Biochemist: The target is an epimerase from Flavobacteriaceae, possibly just one domain of it. The site consists of several loops and their neighbouring helices and strands.

The target sequence is: MKISILGCGWLGLPLAKELQKQGHRIKGSTTSAEKLGILSSEGIQPYQISVSSEGISGEIQEFLAETNVLIIDIPPGLRRDPEQDFAGGIEKIVKEVEKSGLKKLLFVSSTTVYEDTAEIPTYTEEDAPNGTSEAAKQLISVEKMLLQNVFFDACILRFGGLIGADRHPVKYLSGRKNISNPLAPVNLIHQQDCINIISAILKKDAFNGIYNGVFPEHPTKKEYYSKAAIERNLPVPEFDFDAPSQGKIIDASKVERELGVKFQNKI

The starting minibinder, 85 residues long, is: DDDDEDYELDAYVDDDDDVLFIIENDDGEEQSGEWESDSDLSLRDYLRDRLGDVFGDNLEDVIRRVEDAIADGDRFFTIRFRRRR

Modelled complex:
Amino acid sequence: MKISILGCGWLGLPLAKELQKQGHRIKGSTTSAEKLGILSSEGIQPYQISVSSEGISGEIQEFLAETNVLIIDIPPGLRRDPEQDFAGGIEKIVKEVEKSGLKKLLFVSSTTVYEDTAEIPTYTEEDAPNGTSEAAKQLISVEKMLLQNVFFDACILRFGGLIGADRHPVKYLSGRKNISNPLAPVNLIHQQDCINIISAILKKDAFNGIYNGVFPEHPTKKEYYSKAAIERNLPVPEFDFDAPSQGKIIDASKVERELGVKFQNKI
Amino acid sequence: DDDDEDYELDAYVDDDDDVLFIIENDDGEEQSGEWESDSDLSLRDYLRDRLGDVFGDNLEDVIRRVEDAIADGDRFFTIRFRRRR
């Protein structure tokens, strides 16, 4: 089928490559003129598109033309530009989607829509999102806007912390001290499992709801990153145990149950 | 004196949109830091204040490249530059 991916970044680019391997034709966007060549070299039809408080820059109408599915994989980015209105920007994209006649939309959201607390609650897709950060509020607003739209069917996919095989966050934590929330469970997902979930949504035509995507094991932050550092021969991070840990557990069993997805890539 | 020094900025954007970084020159001198997304300082102003002397004449180019990487959703990125003078 023909798929437009808004945001061919760290997840979006390898996603585009895998979907092409599956026989799809991909239009892909980047905000960077220099990355256009990278996209075209991979066989992705390239578009330079950015979304800001002033609206959409780039050829959005051509990007959406004759497209079966739009995948939105761009971050809120609110703290970089304090005047950034992510929800307002997505609303402008939605207006263009309505004009285009495109009927299926997947939004890559985040488990940040669920609030961390000292009680370390377990959340499912049946729980109302309750996050209080500005990023969480913007994502919750976008999710609601997309799910309520009458012109297309939407899937909301809430991923945990993204990791990949060739790079790991522990490098940036190694040797640091007083890292907070040592007893909070991690909620992580490997890039390949993200791609597998998105592929399953496309194959099953599951554009009608919300899915969490998080690996089903939740070691504490201390346990996980200490092990990751040891395995990589890096100095072990040191943690602050004086304050109570704030955290959550994300239950992602719905994708296994409804889409037949297996989490096959260790975190 | 000798201003042909190569730098590598390695960065990671975490789940809270915080930016963690390691910057190293070709002599092995290293510094690291974190910009917190809930900070009163924008990432751009943080980088100017924290690393402006390290970036030197490359300041605006490196900041633009950081911002572009983050806008594209890059979780991990590396920016290499050569300091002049």

Structural biologist: Every structure and binding effect here comes from computation rather than measurement. Each step is compared with the template, meaning the best design so far.

Biochemist: What happens on changing binder leucine 20 to lysine?

Structural biologist: Leu20, in the second strand, rests against target Tyr172. Predicted binding is weaker with lysine, so leucine stays. The binder docks differently, and Lys20 only grazes target Leu78. A charged side chain is probably a poor substitute for a hydrophobic one against that aromatic ring.

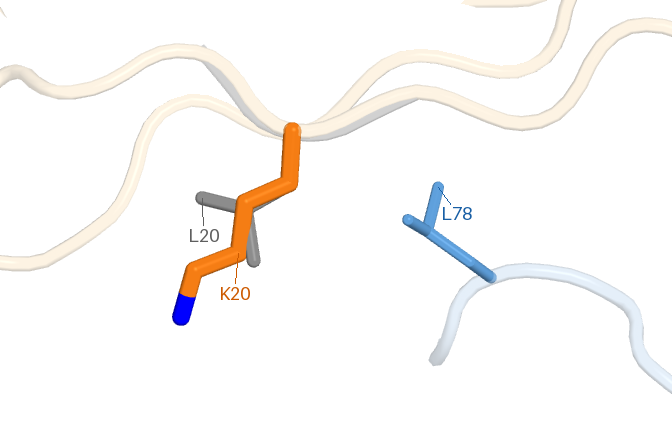
Binder leucine 20 to lysine near target Leu78, with the old binder overlaid on the new pose, the old side chain gray, the new orange and target residues blue. Dashes in these pictures mark polar contacts in a single prediction; a bond that most other predictions lack is treated as absent in the text.

Biochemist: And aspartate 15 to tryptophan?

Structural biologist: Asp15, in a binder loop, brushes target Gly160, Gly161, Leu162 and Asn187. The variant is level by the score and is not kept. Trp15 lies against target Ser110, Gly161 and Leu162 and hydrogen-bonds to the Gly160 backbone, so added contact need not bring a gain.

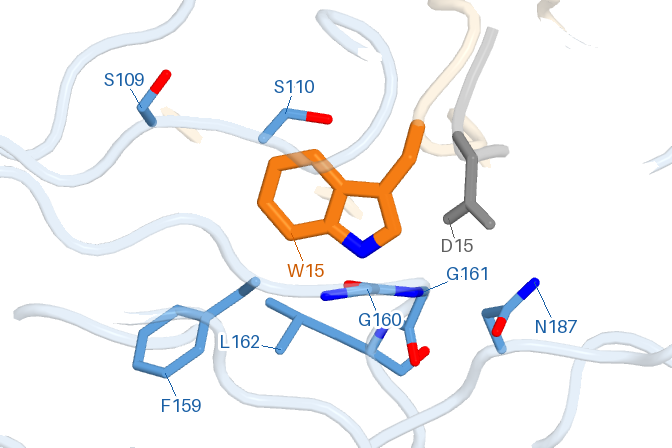
Binder aspartate 15 to tryptophan, with target Ser110, Gly160, Gly161 and Leu162.

Biochemist: What about serine 37 to proline?

Structural biologist: This loop serine hydrogen-bonds through its backbone to target Arg79. Predicted binding is about the same, and the template stands. Proline loses the bond and hardly reaches Arg79, suggesting that the bond contributes little.

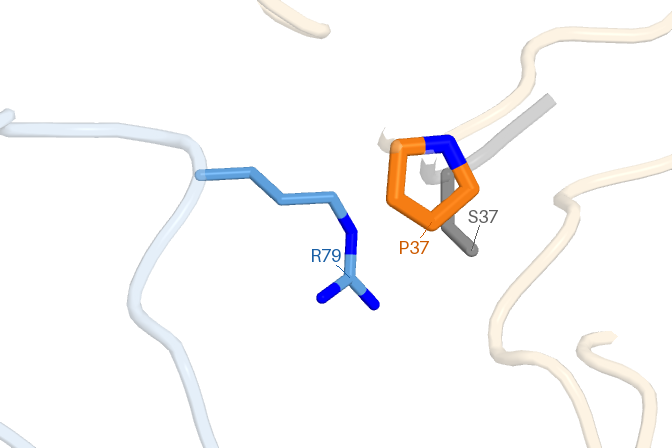
Binder serine 37 to proline, beside target Arg79.

Biochemist: And serine 37 to lysine?

Structural biologist: The same bond to target Arg79 is at stake. The designs are comparable by the score, so serine remains. Lys37 merely skims target Pro76, Leu78 and Arg79, and the position appears tolerant.

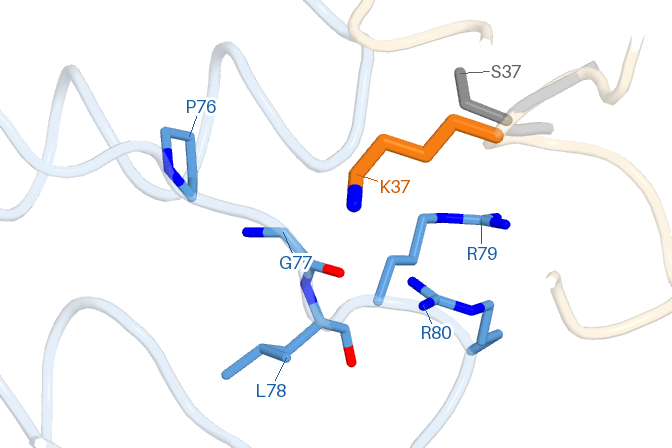
Binder serine 37 to lysine, with the target loop from Pro76 to Arg80.

Biochemist: How does aspartate 15 to glutamate fare?

Structural biologist: Aspartate has only glancing contacts around target Gly160 and Gly161. Glutamate is superior by the score and enters the template. It packs against both glycines and forms a backbone hydrogen bond to target Ser110. The charge is unchanged, so the extra methylene may help the loop settle on the exposed glycine backbone.

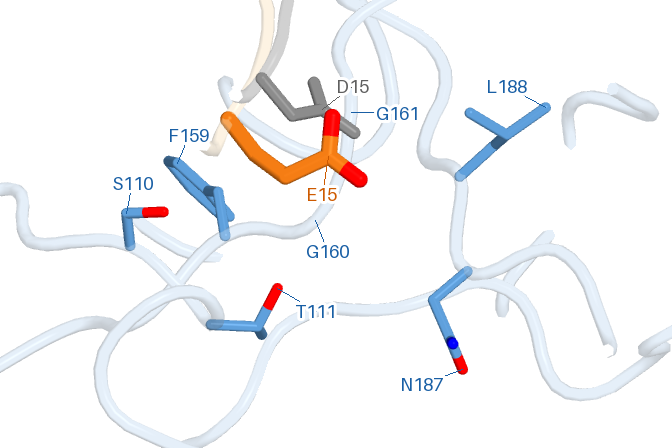
Binder aspartate 15 to glutamate, with target Ser110, Gly160 and Gly161.

Biochemist: What does glutamate 15 to histidine do?

Structural biologist: Glu15 engages target Ser110 and the glycine pair. With histidine, predicted binding is weaker, and glutamate is retained. His15 makes the same contacts, so they do not explain the difference.

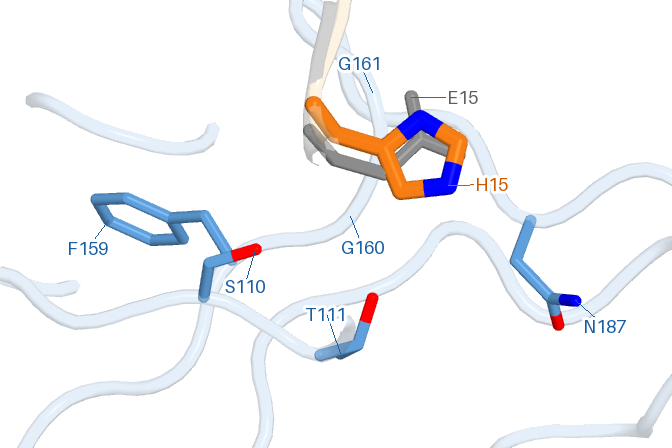
Binder glutamate 15 to histidine, near target Ser110, Gly160 and Gly161.

Biochemist: And leucine 43 to methionine?

Structural biologist: Leu43, in the binder's first helix, has no consistent target contact in this template. Predicted binding is essentially unchanged, and leucine stays. Met43 and binder Ile70 now meet target Leu78, while binder Asp16 comes near target Asp116. Repulsion between those acids might offset the added packing.

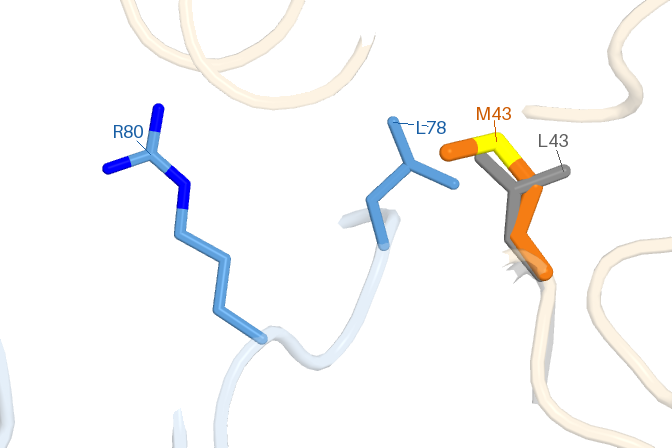
Binder leucine 43 to methionine, with target Leu78 and Arg80.

Biochemist: What if a step combines aspartate 16 to asparagine and aspartate 17 to methionine?

Structural biologist: Loop residue Asp16 hydrogen-bonds to target Thr112, and Asp17, in the second strand, lies against target Pro76. Predicted binding is stronger, and both replacements are carried forward. Asn16 keeps the bond, Met17 packs against target Pro75, Pro76 and Ala135, and binder Trp35 gains contact with target Leu78. Methionine plausibly suits this nonpolar patch, and shedding negative charge may help, but neither replacement can be credited alone.

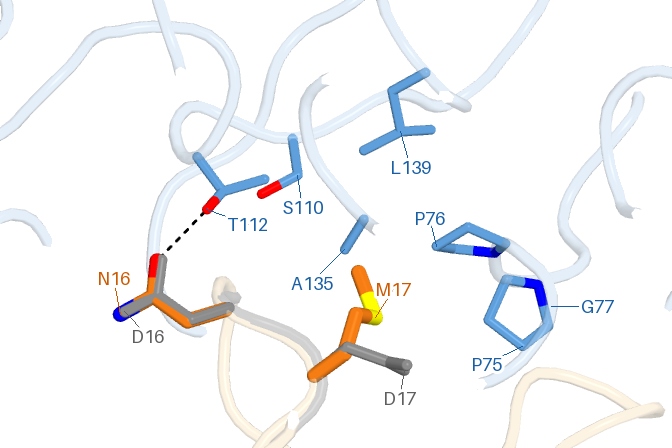
Binder aspartate 16 to asparagine and aspartate 17 to methionine, with target Pro75, Pro76, Thr112 and Ala135.

Biochemist: How about glutamate 15 to arginine?

Structural biologist: Glu15 still sits on the target glycines and bonds to Ser110. Arginine is far inferior by the score and is dropped. The binder shifts, putting Arg15 against target Trp10. Binder Leu20, Asp74 and Phe76 lose their packing with target Leu173, Gly9 and Ile163, respectively. A long, positive side chain probably cannot be accommodated in glutamate's place.

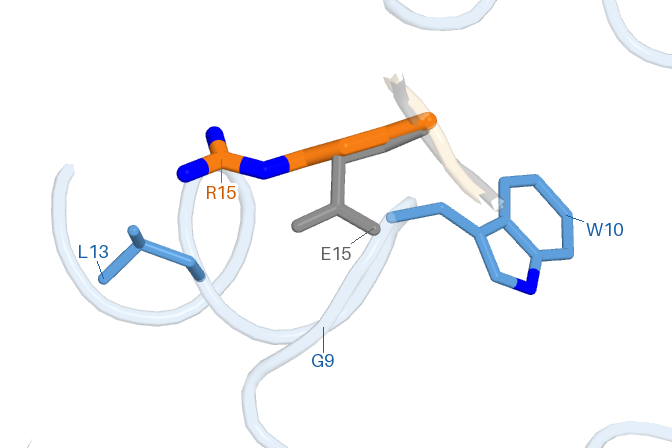
Binder glutamate 15 to arginine near target Gly9, Trp10 and Leu13, with the old binder overlaid on the new pose.

Biochemist: And tyrosine 12 to phenylalanine with leucine 20 to glutamine?

Structural biologist: Tyr12, in the first strand, contacts target Pro169 and Tyr172, while Leu20 contacts target Tyr172 and Leu173. Predicted binding is much weaker, so the template holds. The binder adopts another pose, with Phe12 on target Pro76, Gly77 and Leu78, and Gln20 just brushing Leu78. Polar glutamine may disrupt the hydrophobic cluster, as lysine seems to, but the missing tyrosine hydroxyl could also matter.

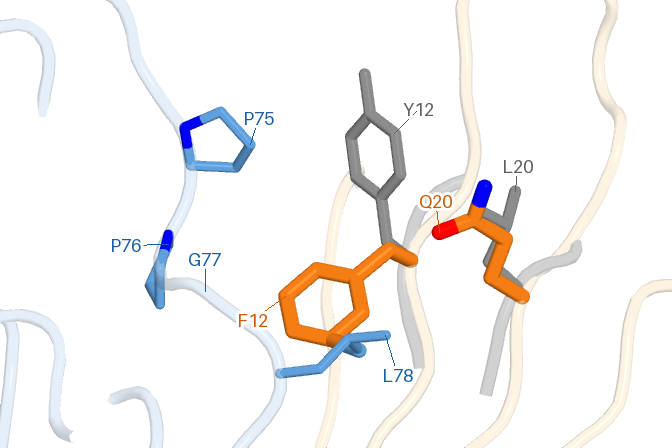
Binder tyrosine 12 to phenylalanine and leucine 20 to glutamine near target Pro75 through Leu78, with the old binder overlaid on the new pose.

Biochemist: What comes of glutamate 15 to threonine?

Structural biologist: Glutamate's partners remain target Ser110, Gly160 and Gly161. The result is a near tie by the score, and glutamate stays. Thr15 preserves the Ser110 bond and Gly160 packing, although binder Leu20 loses target Leu173. Negative charge therefore seems unnecessary here, and fit may matter more.

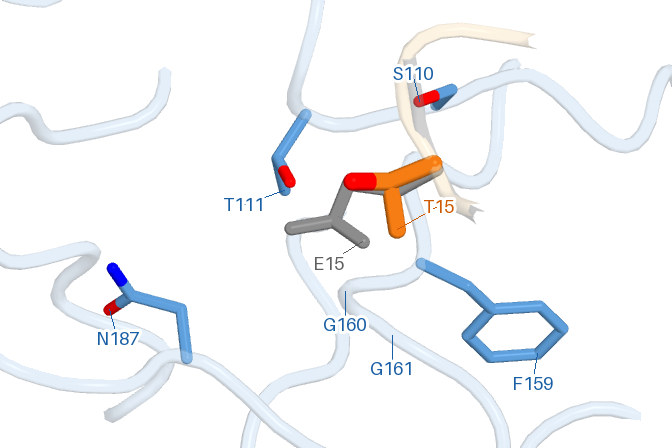
Binder glutamate 15 to threonine, with target Ser110, Gly160 and Gly161.

Biochemist: And serine 39 to glutamine?

Structural biologist: This loop serine lightly touches target Arg79 and Arg80. Predicted binding hardly changes, leaving the template as it is. Gln39 only grazes Arg80, so the position is probably peripheral.

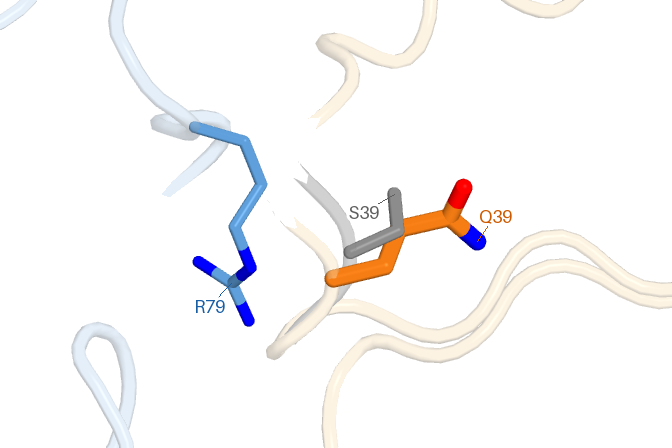
Binder serine 39 to glutamine, beside target Arg79.

Biochemist: What about alanine 71 to aspartate?

Structural biologist: Ala71, in the second helix, skims target Thr31, Ile74 and Pro75. This variant is superior by the score and becomes the template. Asp71 itself scarcely meets Thr31 and Ile74, but binder Tyr12 gains a hydrogen bond to the backbone of target Leu162. The benefit may be indirect, since local contacts do not explain it.

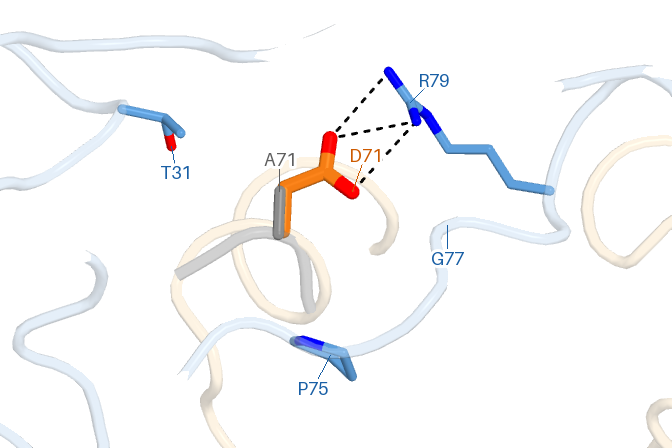
Binder alanine 71 to aspartate, with target Thr31, Pro75, Gly77 and Arg79.

Biochemist: And glycine 73 to isoleucine with aspartate 74 to proline?

Structural biologist: In this binder loop, Gly73 brushes target Gly9, Trp10, Asp73 and Pro75. Binder Asp74 hydrogen-bonds to the target's Trp10 backbone and forms a salt bridge with its Lys35. The pair makes predicted binding much weaker and is discarded. Both new residues make only faint contact, and Asp74's bonds vanish. Binder Asp72 also loses its backbone bond to target Gly9, and binder Phe76 leaves target Pro169. Lost polar interactions and a stiffer loop could both contribute, but the replacements cannot be separated.

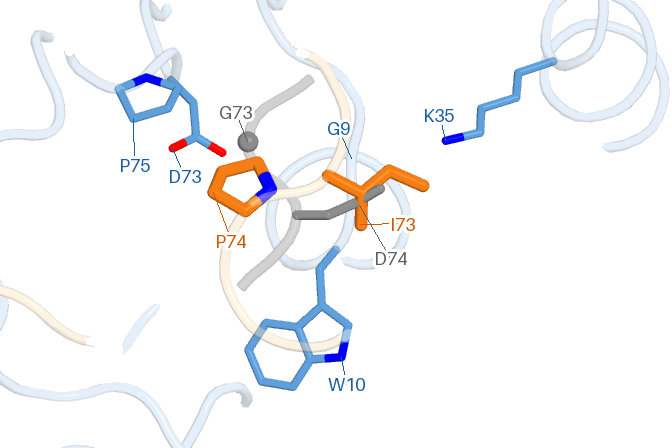
Binder glycine 73 to isoleucine and aspartate 74 to proline, with target Gly9, Trp10 and Lys35.

Biochemist: Which design is best overall?

Structural biologist: The one carrying Glu15, Asn16, Met17 and Asp71. It is far superior to the start by the score, and its interface is predicted with confidence.

Its sequence is: DDDDEDYELDAYVDENMDVLFIIENDDGEEQSGEWESDSDLSLRDYLRDRLGDVFGDNLEDVIRRVEDAIDDGDRFFTIRFRRRR

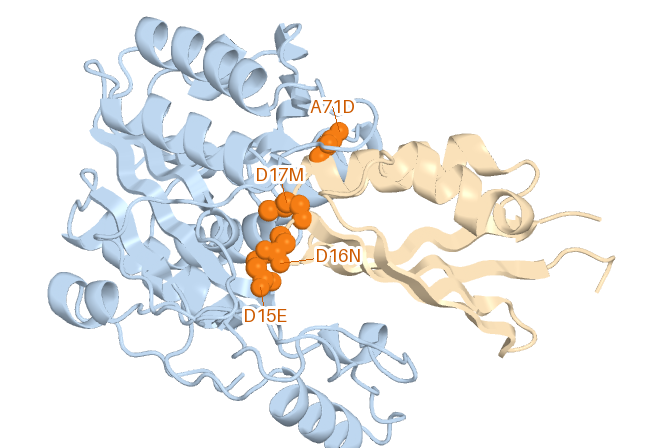
The whole final complex, with the target pale blue, the binder pale orange and side chains differing from the start as orange spheres.

Biochemist: What does this target want from a binder?

Structural biologist: The predictions favor aromatic and hydrophobic side chains, binder Tyr12, Leu20, Ile22 and Phe76, around target Tyr172. Binder acids meet target bases: Asp10 with Lys171, Glu34 with Arg176, Glu67 with Arg79, and Asp72 and Asp74 with Lys35. Most of these roles rest on modelled contacts alone.

They also favor glutamate or threonine at binder position 15 beside the target glycines, Asn16 together with Met17 by target Thr112 and Pro76, and aspartate at binder position 71. Binder positions 37, 39 and 43 tolerate the replacements tried. The predictions argue against histidine and especially arginine at 15, lysine at 20, phenylalanine at 12 paired with glutamine at 20, and isoleucine at 73 paired with proline at 74.